Substitutions in an antibody Fv against SdhE

The target is SdhE, an FAD assembly factor from Gammaproteobacteria. Its site comprises a short loop and the helices around it, with several arginines and an exposed tryptophan.

Target sequence: MSEPGPRLRWQCRRGMRELDELLQGFLERGYAQLDESQRLAFERLLGTQDNLLLEYLMGRSVPKDSGTADVVAKIRHAAHS

Starting Fv: VH: EVQLVESGAEVKKPGSSVKVSCKASGYTSSEYFNHWVRQAPGQGLEWMGGIVRGIEKSYYAQKFQGRVTITADESTSTAYMELSSLRSEDTAVYYCARSSFLLPFQIYVWGQGTTVTVSS VL: QSALTQPASVSGSLGQSVTISCTGTSSMFYYYDYFSWYQQHPGKAPNLMIYETPRMSGVSNRFSGSKSGNTASLTISGLQAEDEADYYCSSQYGYPLLVFGGGTKLTVL

Folding the sequences together gives this model.
Amino acid sequence: MSEPGPRLRWQCRRGMRELDELLQGFLERGYAQLDESQRLAFERLLGTQDNLLLEYLMGRSVPKDSGTADVVAKIRHAAHS
Amino acid sequence: EVQLVESGAEVKKPGSSVKVSCKASGYTSSEYFNHWVRQAPGQGLEWMGGIVRGIEKSYYAQKFQGRVTITADESTSTAYMELSSLRSEDTAVYYCARSSFLLPFQIYVWGQGTTVTVSS
Amino acid sequence: QSALTQPASVSGSLGQSVTISCTGTSSMFYYYDYFSWYQQHPGKAPNLMIYETPRMSGVSNRFSGSKSGNTASLTISGLQAEDEADYYCSSQYGYPLLVFGGGTKLTVL
């Protein structure tokens, strides 16, 4: 039920090695555990421009929206697991 | 292996539109990135945009935003590029091309090119 | 016009080596890891030669690619007459947008 579709897989392939590792790793290890509101927040996060998205996922800044900030934390946690 | 065959040469007047087709044959895949790249006489390659099949999302270079429409017909394995408000500067060979879904920036197959001539 | 800058032409003698550069003008190119190189003979469609580091299947080991910062380089060793062609680099320019360099005409003397 919570398997990522082709649109989501496409959005997680950004052409930056660090982003691709973080996002694709999250699809493998963390995505299935998101509830519906967290999945929507993840989709909103993927709408972020690449340079800002990299800043978020590297921990250099934090999204203002708490839902997307929580998903960023989950992505970063999955990368250290 | 995939082959891309484009529609025939076109002669157009300024202000009109052109629609080039690109039919795929051979290897089948439900997910790929189909690109449109043009080349004016004596000039370099210019990426215009493309359509990602599998999600049916089109992307355009800023220069062509508003003038180009890229679509696909899944039932006929055909992609289309329509360029409107033609000018003499649009005289070029128009290539369709393909990359894989997983390696979207590696264009591994090209059509033969469609010559579009815009003249009064 | 192009966010990727290539020299307009380069030349080399048979058997020698040449290097063609491709430099991104935006800091975005520091972040994107994938540059590709295409060869185009007159009247023909382009042909993919290099995707990042590995050569494409069937491409001579005389062709090699590298990238340092925002500059990619194509090196052709042991120049042969058939290497005379136009060469284009490409990179992504925003996801998933592509851009080509302006092209380099290689003349083999």
């Amino acid at each position: 039920m919570s398997e990522p579709g082709p649109r989501l897989r496409w959005q997680c392939r950004r052409g930056m090695r660090e982003l691709d590792e973080l996002l694709q790793g999250f699809l493998e290890r963390g995505y299935a555990q998101l509830d519906e509101s967290q999945r929507l927040a993840f989709e909103r996060l993927l709408g972020t421009q690449d340079n800002l998205l990299l800043e978020y996922l590297m921990g250099r800044s934090v999204p203002k929206d708490s839902g997307t900030a929580d998903v960023v934390a989950k992505i970063r946690h999955a990368a250290h697991s | 292996e995939v082959q891309l065959v484009e529609s025939g040469a076109e002669v157009k007047k300024p202000g009109s539109s052109v629609k080039v087709s690109c039919k795929a044959s051979g290897y089948t895949s439900s997910e790929y990135f189909n690109h449109w790249v043009r080349q004016a006489p004596g000039q370099g390659l210019e990426w215009m945009g493309g359509i990602v099949r599998g999600i049916e999302k089109s992307y355009y270079a800023q220069k062509f935003q508003g003038r180009v429409t890229i679509t696909a017909d899944e039932s006929t394995s055909t992609a289309y590029m329509e360029l409107s408000s033609l000018r003499s500067e649009d005289t070029a060979v128009y290539y369709c091309a393909r990359s894989s879904f997983l390696l979207p920036f590696q264009i591994y197959v090209w059509g033969q090119g469609t010559t579009v001539t815009v003249s009064s | 016009q192009s966010a990727l800058t290539q020299p307009a032409s380069v030349s080399g003698s048979l058997g020698q080596s040449v290097t063609i550069s491709c430099t991104g003008t935006s800091s975005m190119f520091y972040y994107y890891d994938y540059f590709s190189w295409y060869q185009q003979h007159p009247g023909k469609a382009p042909n993919l030669m290099i995707y990042e580091t590995p050569r494409m299947s069937g491409v001579s080991n005389r062709f090699s690619g590298s990238k340092s910062g925002n500059t990619a380089s194509l090196t052709i060793s042991g120049l042969q007459a058939e290497d005379e062609a136009d060469y284009y680099c490409s990179s992504q320019y925003g996801y998933p947008l592509l851009v080509f360099g302006g092209g380099t005409k290689l003349t083999v003397l």

All structures and binding effects described here are computed, and none is measured. Binder residues are marked VH or VL and numbered sequentially along each chain; unmarked residues belong to SdhE. Each step modifies the best design so far and is compared with it.

1. What does VL Y34F + P96S do? Result: Predicted binding is weaker, so the starting design stays. Beforehand, VL Tyr34 rests against Gly15 and VL Pro96 against Trp10. The variant cannot be placed reliably on the target, and the effects of the two substitutions cannot be separated.

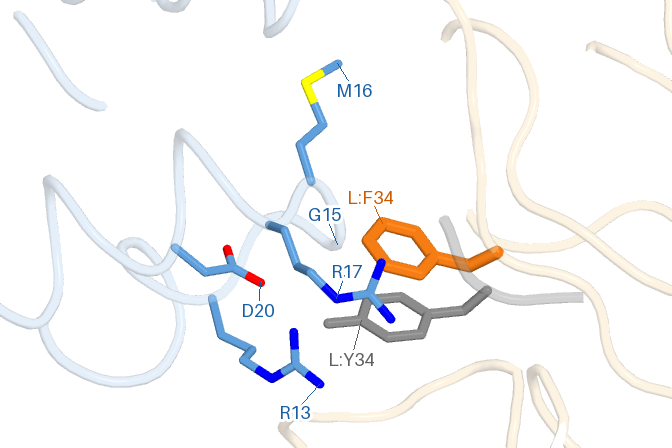
VL Y34F is overlaid on the earlier pose near Gly15, Arg17 and Asp20, with the old side chain gray, the new orange and target residues blue. The close-ups each come from a single predicted structure, whose polar contacts are dashed; some don't hold up in repeat predictions, and the text doesn't count them.

2. How does VH K57D in CDR-H2 fare? Result: Computed binding goes up, and the substitution is kept. VH Lys57 only grazes Arg7, whereas VH Asp57 forms a salt bridge with it. Replacing a like charge with an opposite one probably explains the gain. New packing also appears at Pro6 and Arg13.

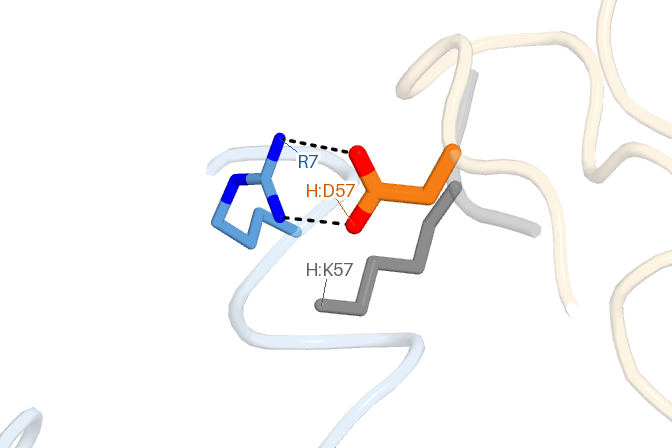
VH K57D is shown beside Arg7.

3. What follows from VH I55Y in the same loop? Result: The variant is predicted to bind worse and is dropped. VH Ile55 nestles against Pro6, Arg7 and Trp10, and its backbone hydrogen-bonds to Arg7. A larger ring may fit poorly in these surroundings, but there is no dependable model to show it.

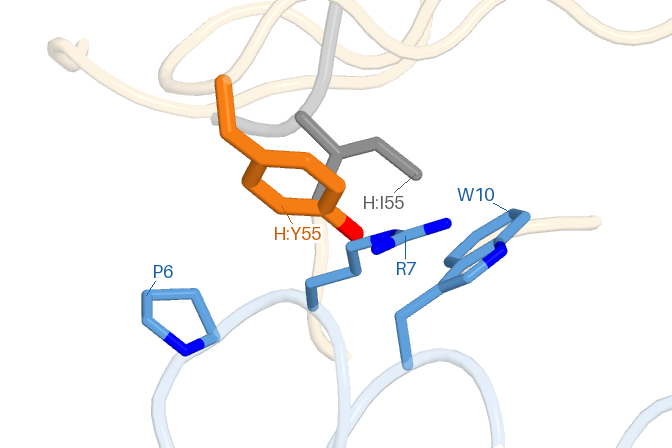
VH I55Y is shown with Pro6, Arg7 and Trp10.

4. What happens with VH E31Y in CDR-H1? Result: Computed binding goes down, so glutamate stays. VH Glu31 makes a salt bridge with Arg9 that a neutral tyrosine cannot reproduce. That is a plausible cost, although the variant's position on the target is uncertain.

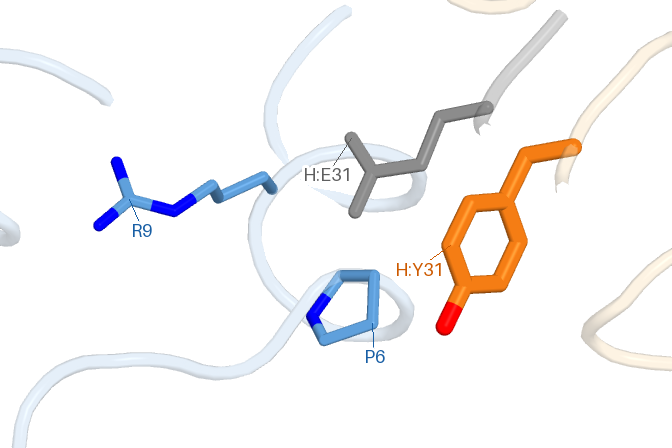
VH E31Y is shown with Pro6 and Arg9.

5. What does VL Q92P in CDR-L3 do? Result: Predicted binding is stronger, and proline is carried forward. VL Gln92 hydrogen-bonds to the Arg14 backbone, while VL Pro92 lies against Gly15 instead. VH Phe105 gains packing with Arg14 and Gly15, and the VL Tyr95 backbone bonds to Asp50. A closer fit around the target loop may outweigh the lost hydrogen bond and some lost packing at Arg13 and Asn51.

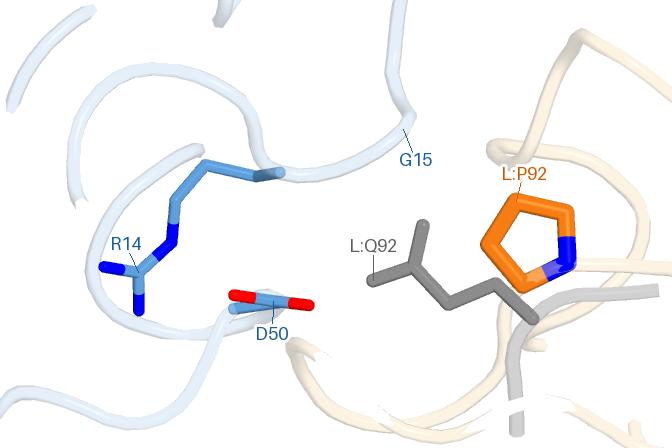
VL Q92P is shown with Arg14, Gly15 and Asp50.

6. How does VH I55Y fare with VL Pro92 present? Result: Computed binding falls, and isoleucine stays. VH Ile55 spans Pro6, Arg7 and Trp10, but tyrosine meets only Arg7. The salt bridge from VH Glu31 to Arg9 and the hydrogen bond from VL Tyr95 to Trp10 also disappear, suggesting a wider shift in fit.

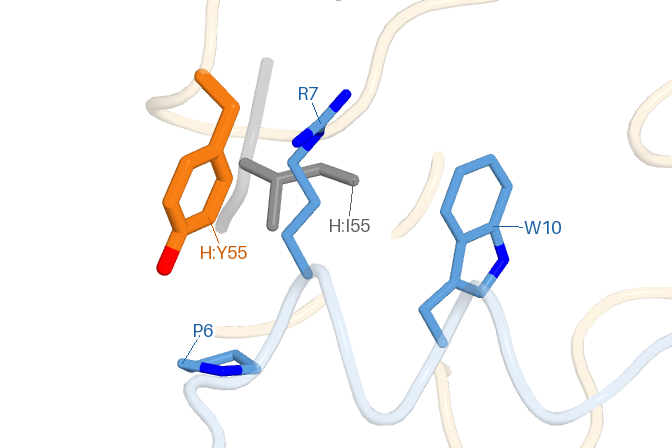
VH I55Y appears beside Pro6, Arg7 and Trp10.

7. What comes of VH R53L + VL Y31D + VL D33G? Result: Predicted binding is far weaker, and none is kept. VL Asp33 holds Arg17 through a salt bridge and packing, and hydrogen-bonds to the target backbone at Gly15 and Arg17; glycine merely brushes Gly15. VL Y31D gives up packing with Met16 and Leu54, while VH position 53 has no steady contact in either form. The CDR-L1 losses are the likely cause, though neither is isolated.

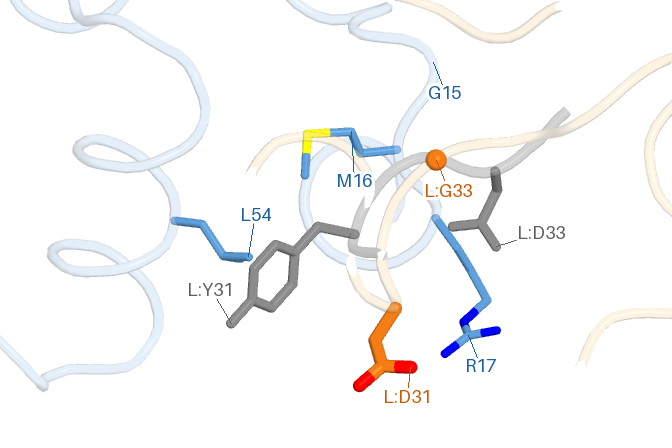
VL D33G and VL Y31D are shown with Gly15, Met16, Arg17 and Leu54.

8. What about VH E31Y + VH D57N + VL E52G? Result: Computed binding drops sharply, and the set is discarded. Each substitution removes an acid near an arginine: VH Glu31 pairs with Arg9, VH Asp57 pairs with Arg7, and VL Glu52 lightly touches Arg17. Lost charge attraction is a reasonable inference, but the new contacts cannot be modelled with confidence.

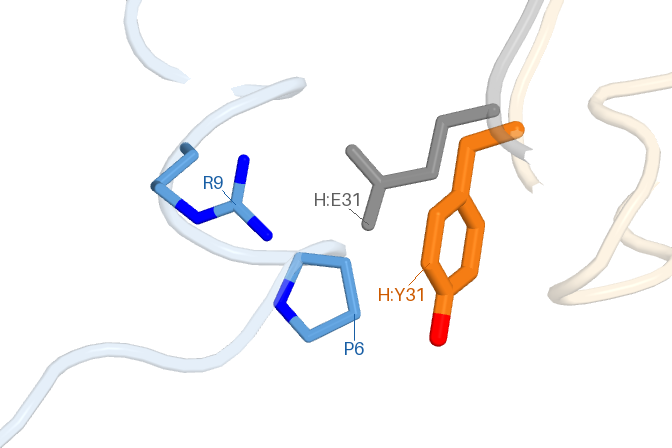
VH E31Y is overlaid on the earlier pose near Pro6 and Arg9.

9. What does VH I55N + F105V do? Result: The variant is predicted to bind much worse and is set aside. VH Ile55 covers Pro6, Arg7 and Trp10, and VH Phe105 covers Arg14 and Gly15. A polar asparagine and a shorter valine probably offer less nonpolar packing, though no reliable pose emerges.

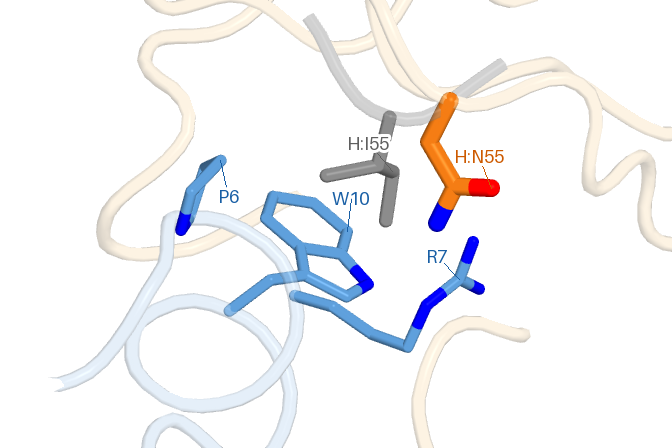
VH I55N is overlaid on the earlier pose near Pro6, Arg7 and Trp10.

10. How does VH L102I + VL Y95N fare? Result: Computed binding rises, and both are kept. VH Ile102 packs against Arg13, which leucine hardly reaches. VL Asn95, however, loses the tyrosine's contacts with Trp10, Gln11, Arg14 and Asp50. Trp10 gains packing from VH Tyr59 and loses it from VL Pro96. The contacts do not readily explain the net gain, and neither substitution can be credited alone.

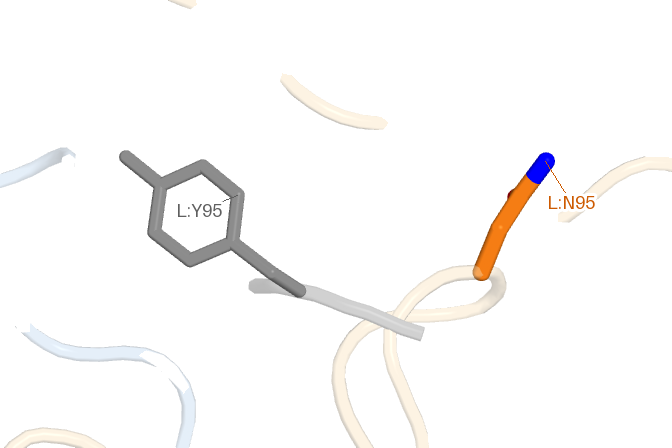
VL Y95N is shown with the old binder overlaid on the new pose and no target residue close enough to draw.

11. What happens with VL Y32R in CDR-L1? Result: Predicted binding is much weaker, so tyrosine stays. VL Tyr32 lies against Gly15, Met16 and Asp50 and hydrogen-bonds to Asp50. Arginine keeps the Met16 contact, forms a salt bridge with Asp50 and bonds to the Arg14 backbone. These new bonds apparently cannot repay the loss of the ring, perhaps also because positive charge is added to an arginine-rich site.

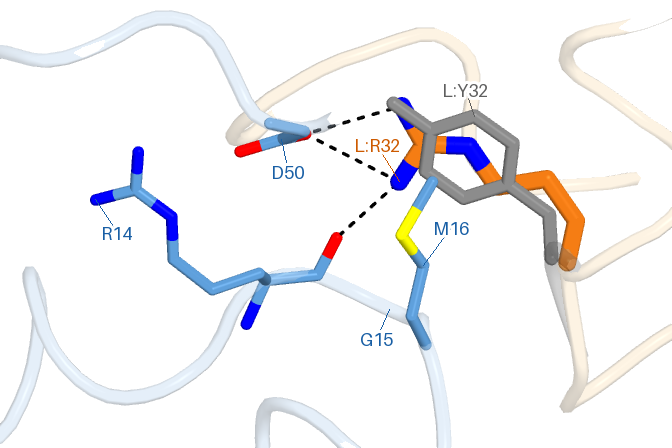
VL Y32R is shown with Arg14, Gly15, Met16 and Asp50.

12. What follows from VH F101I + VL Y32R? Result: Computed binding goes down steeply, and neither is kept. VL Arg32 makes the same exchange of contacts as in step 11. In CDR-H3, VH Phe101 reaches Pro6, Arg9 and Trp10, but isoleucine retains only Trp10. Since VL Y32R is very costly alone, the share due to VH F101I is unknown.

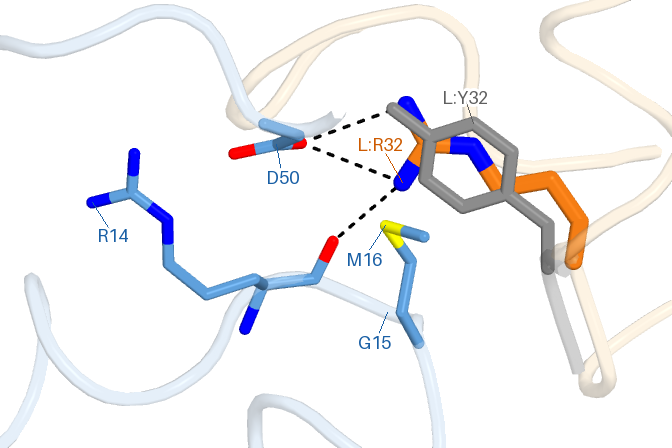
VL Y32R appears beside Arg14, Gly15, Met16 and Asp50.

13. What does VH I55Y do with VH Ile102 and VL Asn95 present? Result: The variant is predicted to bind far worse and is dropped. Tyrosine now touches only Pro6, giving up the isoleucine's packing with Arg7 and Trp10. Added packing between VH Asp57 and Arg7 seems too little to compensate.

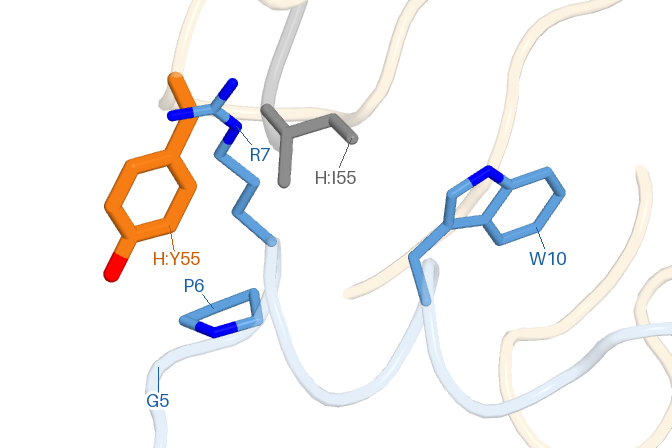
VH I55Y is shown with Gly5, Pro6, Arg7 and Trp10.

14. What comes of VH P104F + VL Y32Q? Result: Predicted binding is far weaker, and both are discarded. VH Phe104 extends the proline's Trp10 contact to Arg13 and Gly15, but neighbouring VH Phe105 loses Arg14 and Gly15. VL Gln32 only skims Gly15 and Met16 and lacks the tyrosine's bond to Asp50. Ring loss would fit step 11, although crowding in CDR-H3 may also contribute.

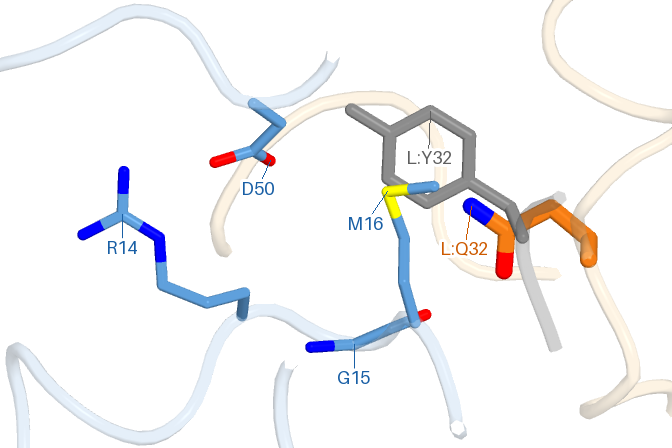
VL Y32Q is shown with Arg14, Gly15, Met16 and Asp50.

15. How does VL Y34F fare alone? Result: Computed binding goes down, so tyrosine remains. Both rings sit against Gly15 and Arg17, so the contacts do not explain the difference. The hydroxyl may have a polar role, since it bonds to Asp20 in the variants of steps 11 and 12.

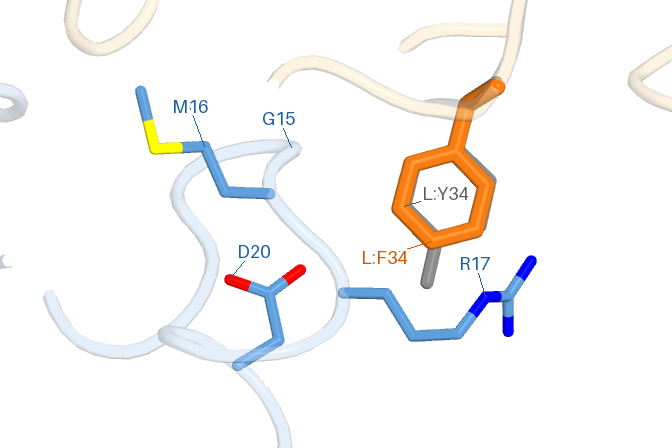
VL Y34F is shown with Gly15, Met16, Arg17 and Asp20.

16. What does VH F33M + VH I55Y + VL N95F do? Result: Predicted binding is stronger, and all three are kept. Where asparagine has no steady contact, VL Phe95 packs against Trp10, Gln11, Arg13 and Arg14, and its backbone bonds to Asp50. VH Met33 largely gives up the phenylalanine's Trp10 contact, and VH Tyr55 keeps only Arg7. VH Tyr59 moves its hydrogen bond from Trp10 to Arg7, while VH Glu31 trades its Arg9 salt bridge for packing with Pro6. The new VL ring may offset the losses, but only the combination can be credited.

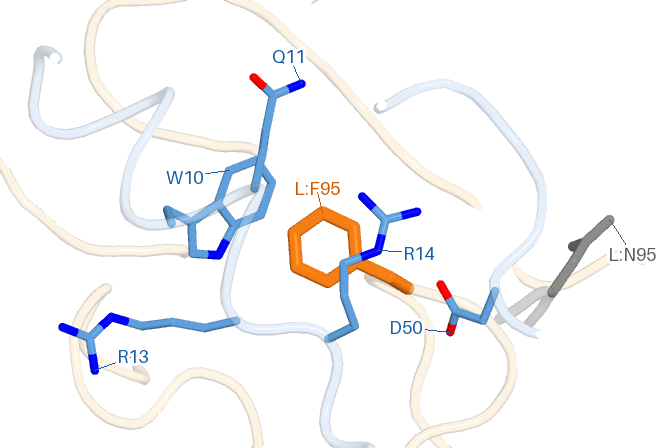
VL N95F is shown with Trp10, Gln11, Arg13, Arg14 and Asp50, the old binder overlaid on the new pose.

The design from step 16 is the best overall. It is predicted to bind far better than the start, and its interface is modelled with confidence. Relative to the start, it carries VH F33M + I55Y + K57D + L102I and VL Q92P + Y95F.

Final Fv: VH: EVQLVESGAEVKKPGSSVKVSCKASGYTSSEYMNHWVRQAPGQGLEWMGGIVRGYEDSYYAQKFQGRVTITADESTSTAYMELSSLRSEDTAVYYCARSSFILPFQIYVWGQGTTVTVSS VL: QSALTQPASVSGSLGQSVTISCTGTSSMFYYYDYFSWYQQHPGKAPNLMIYETPRMSGVSNRFSGSKSGNTASLTISGLQAEDEADYYCSSPYGFPLLVFGGGTKLTVL

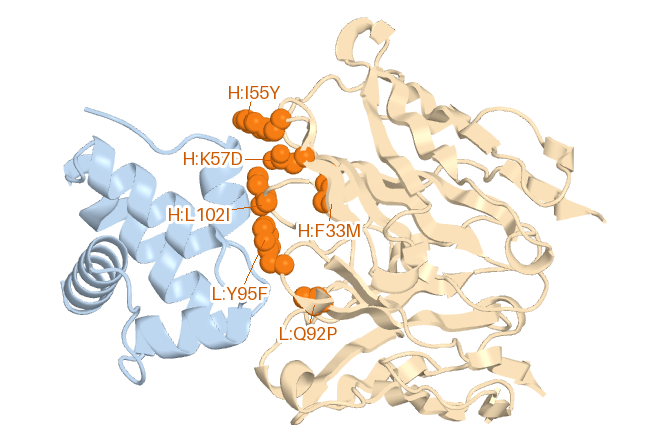
The final complex shows SdhE in pale blue and the Fv in pale orange, with side chains that differ from the start as orange spheres.

Against SdhE, the predictions favor acids facing arginines, with rings and other nonpolar side chains around Trp10 and the adjoining loop. VH Asp57 pairs with Arg7, and VL Asp33 with Arg17. Trp10 is enclosed by VH Val52, VH Tyr59, VH Phe101, VH Pro104, VL Phe95 and VL Pro96. Along the loop, VH Phe105 covers Arg14 and Gly15, and the CDR-L1 tyrosines cover Gly15 and Met16. Single substitutions give the clearest support for aspartate at VH 57, proline at VL 92, and tyrosine at VL 32 and VL 34.

The predictions disfavor stripping acids from the interface, exchanging the VL Tyr32 ring for a flexible polar or positive side chain, and removing the VL Tyr34 hydroxyl. At VH 55 they prefer isoleucine whenever tyrosine is substituted alone; tyrosine there belongs to an improved design only together with VH Met33 and VL Phe95.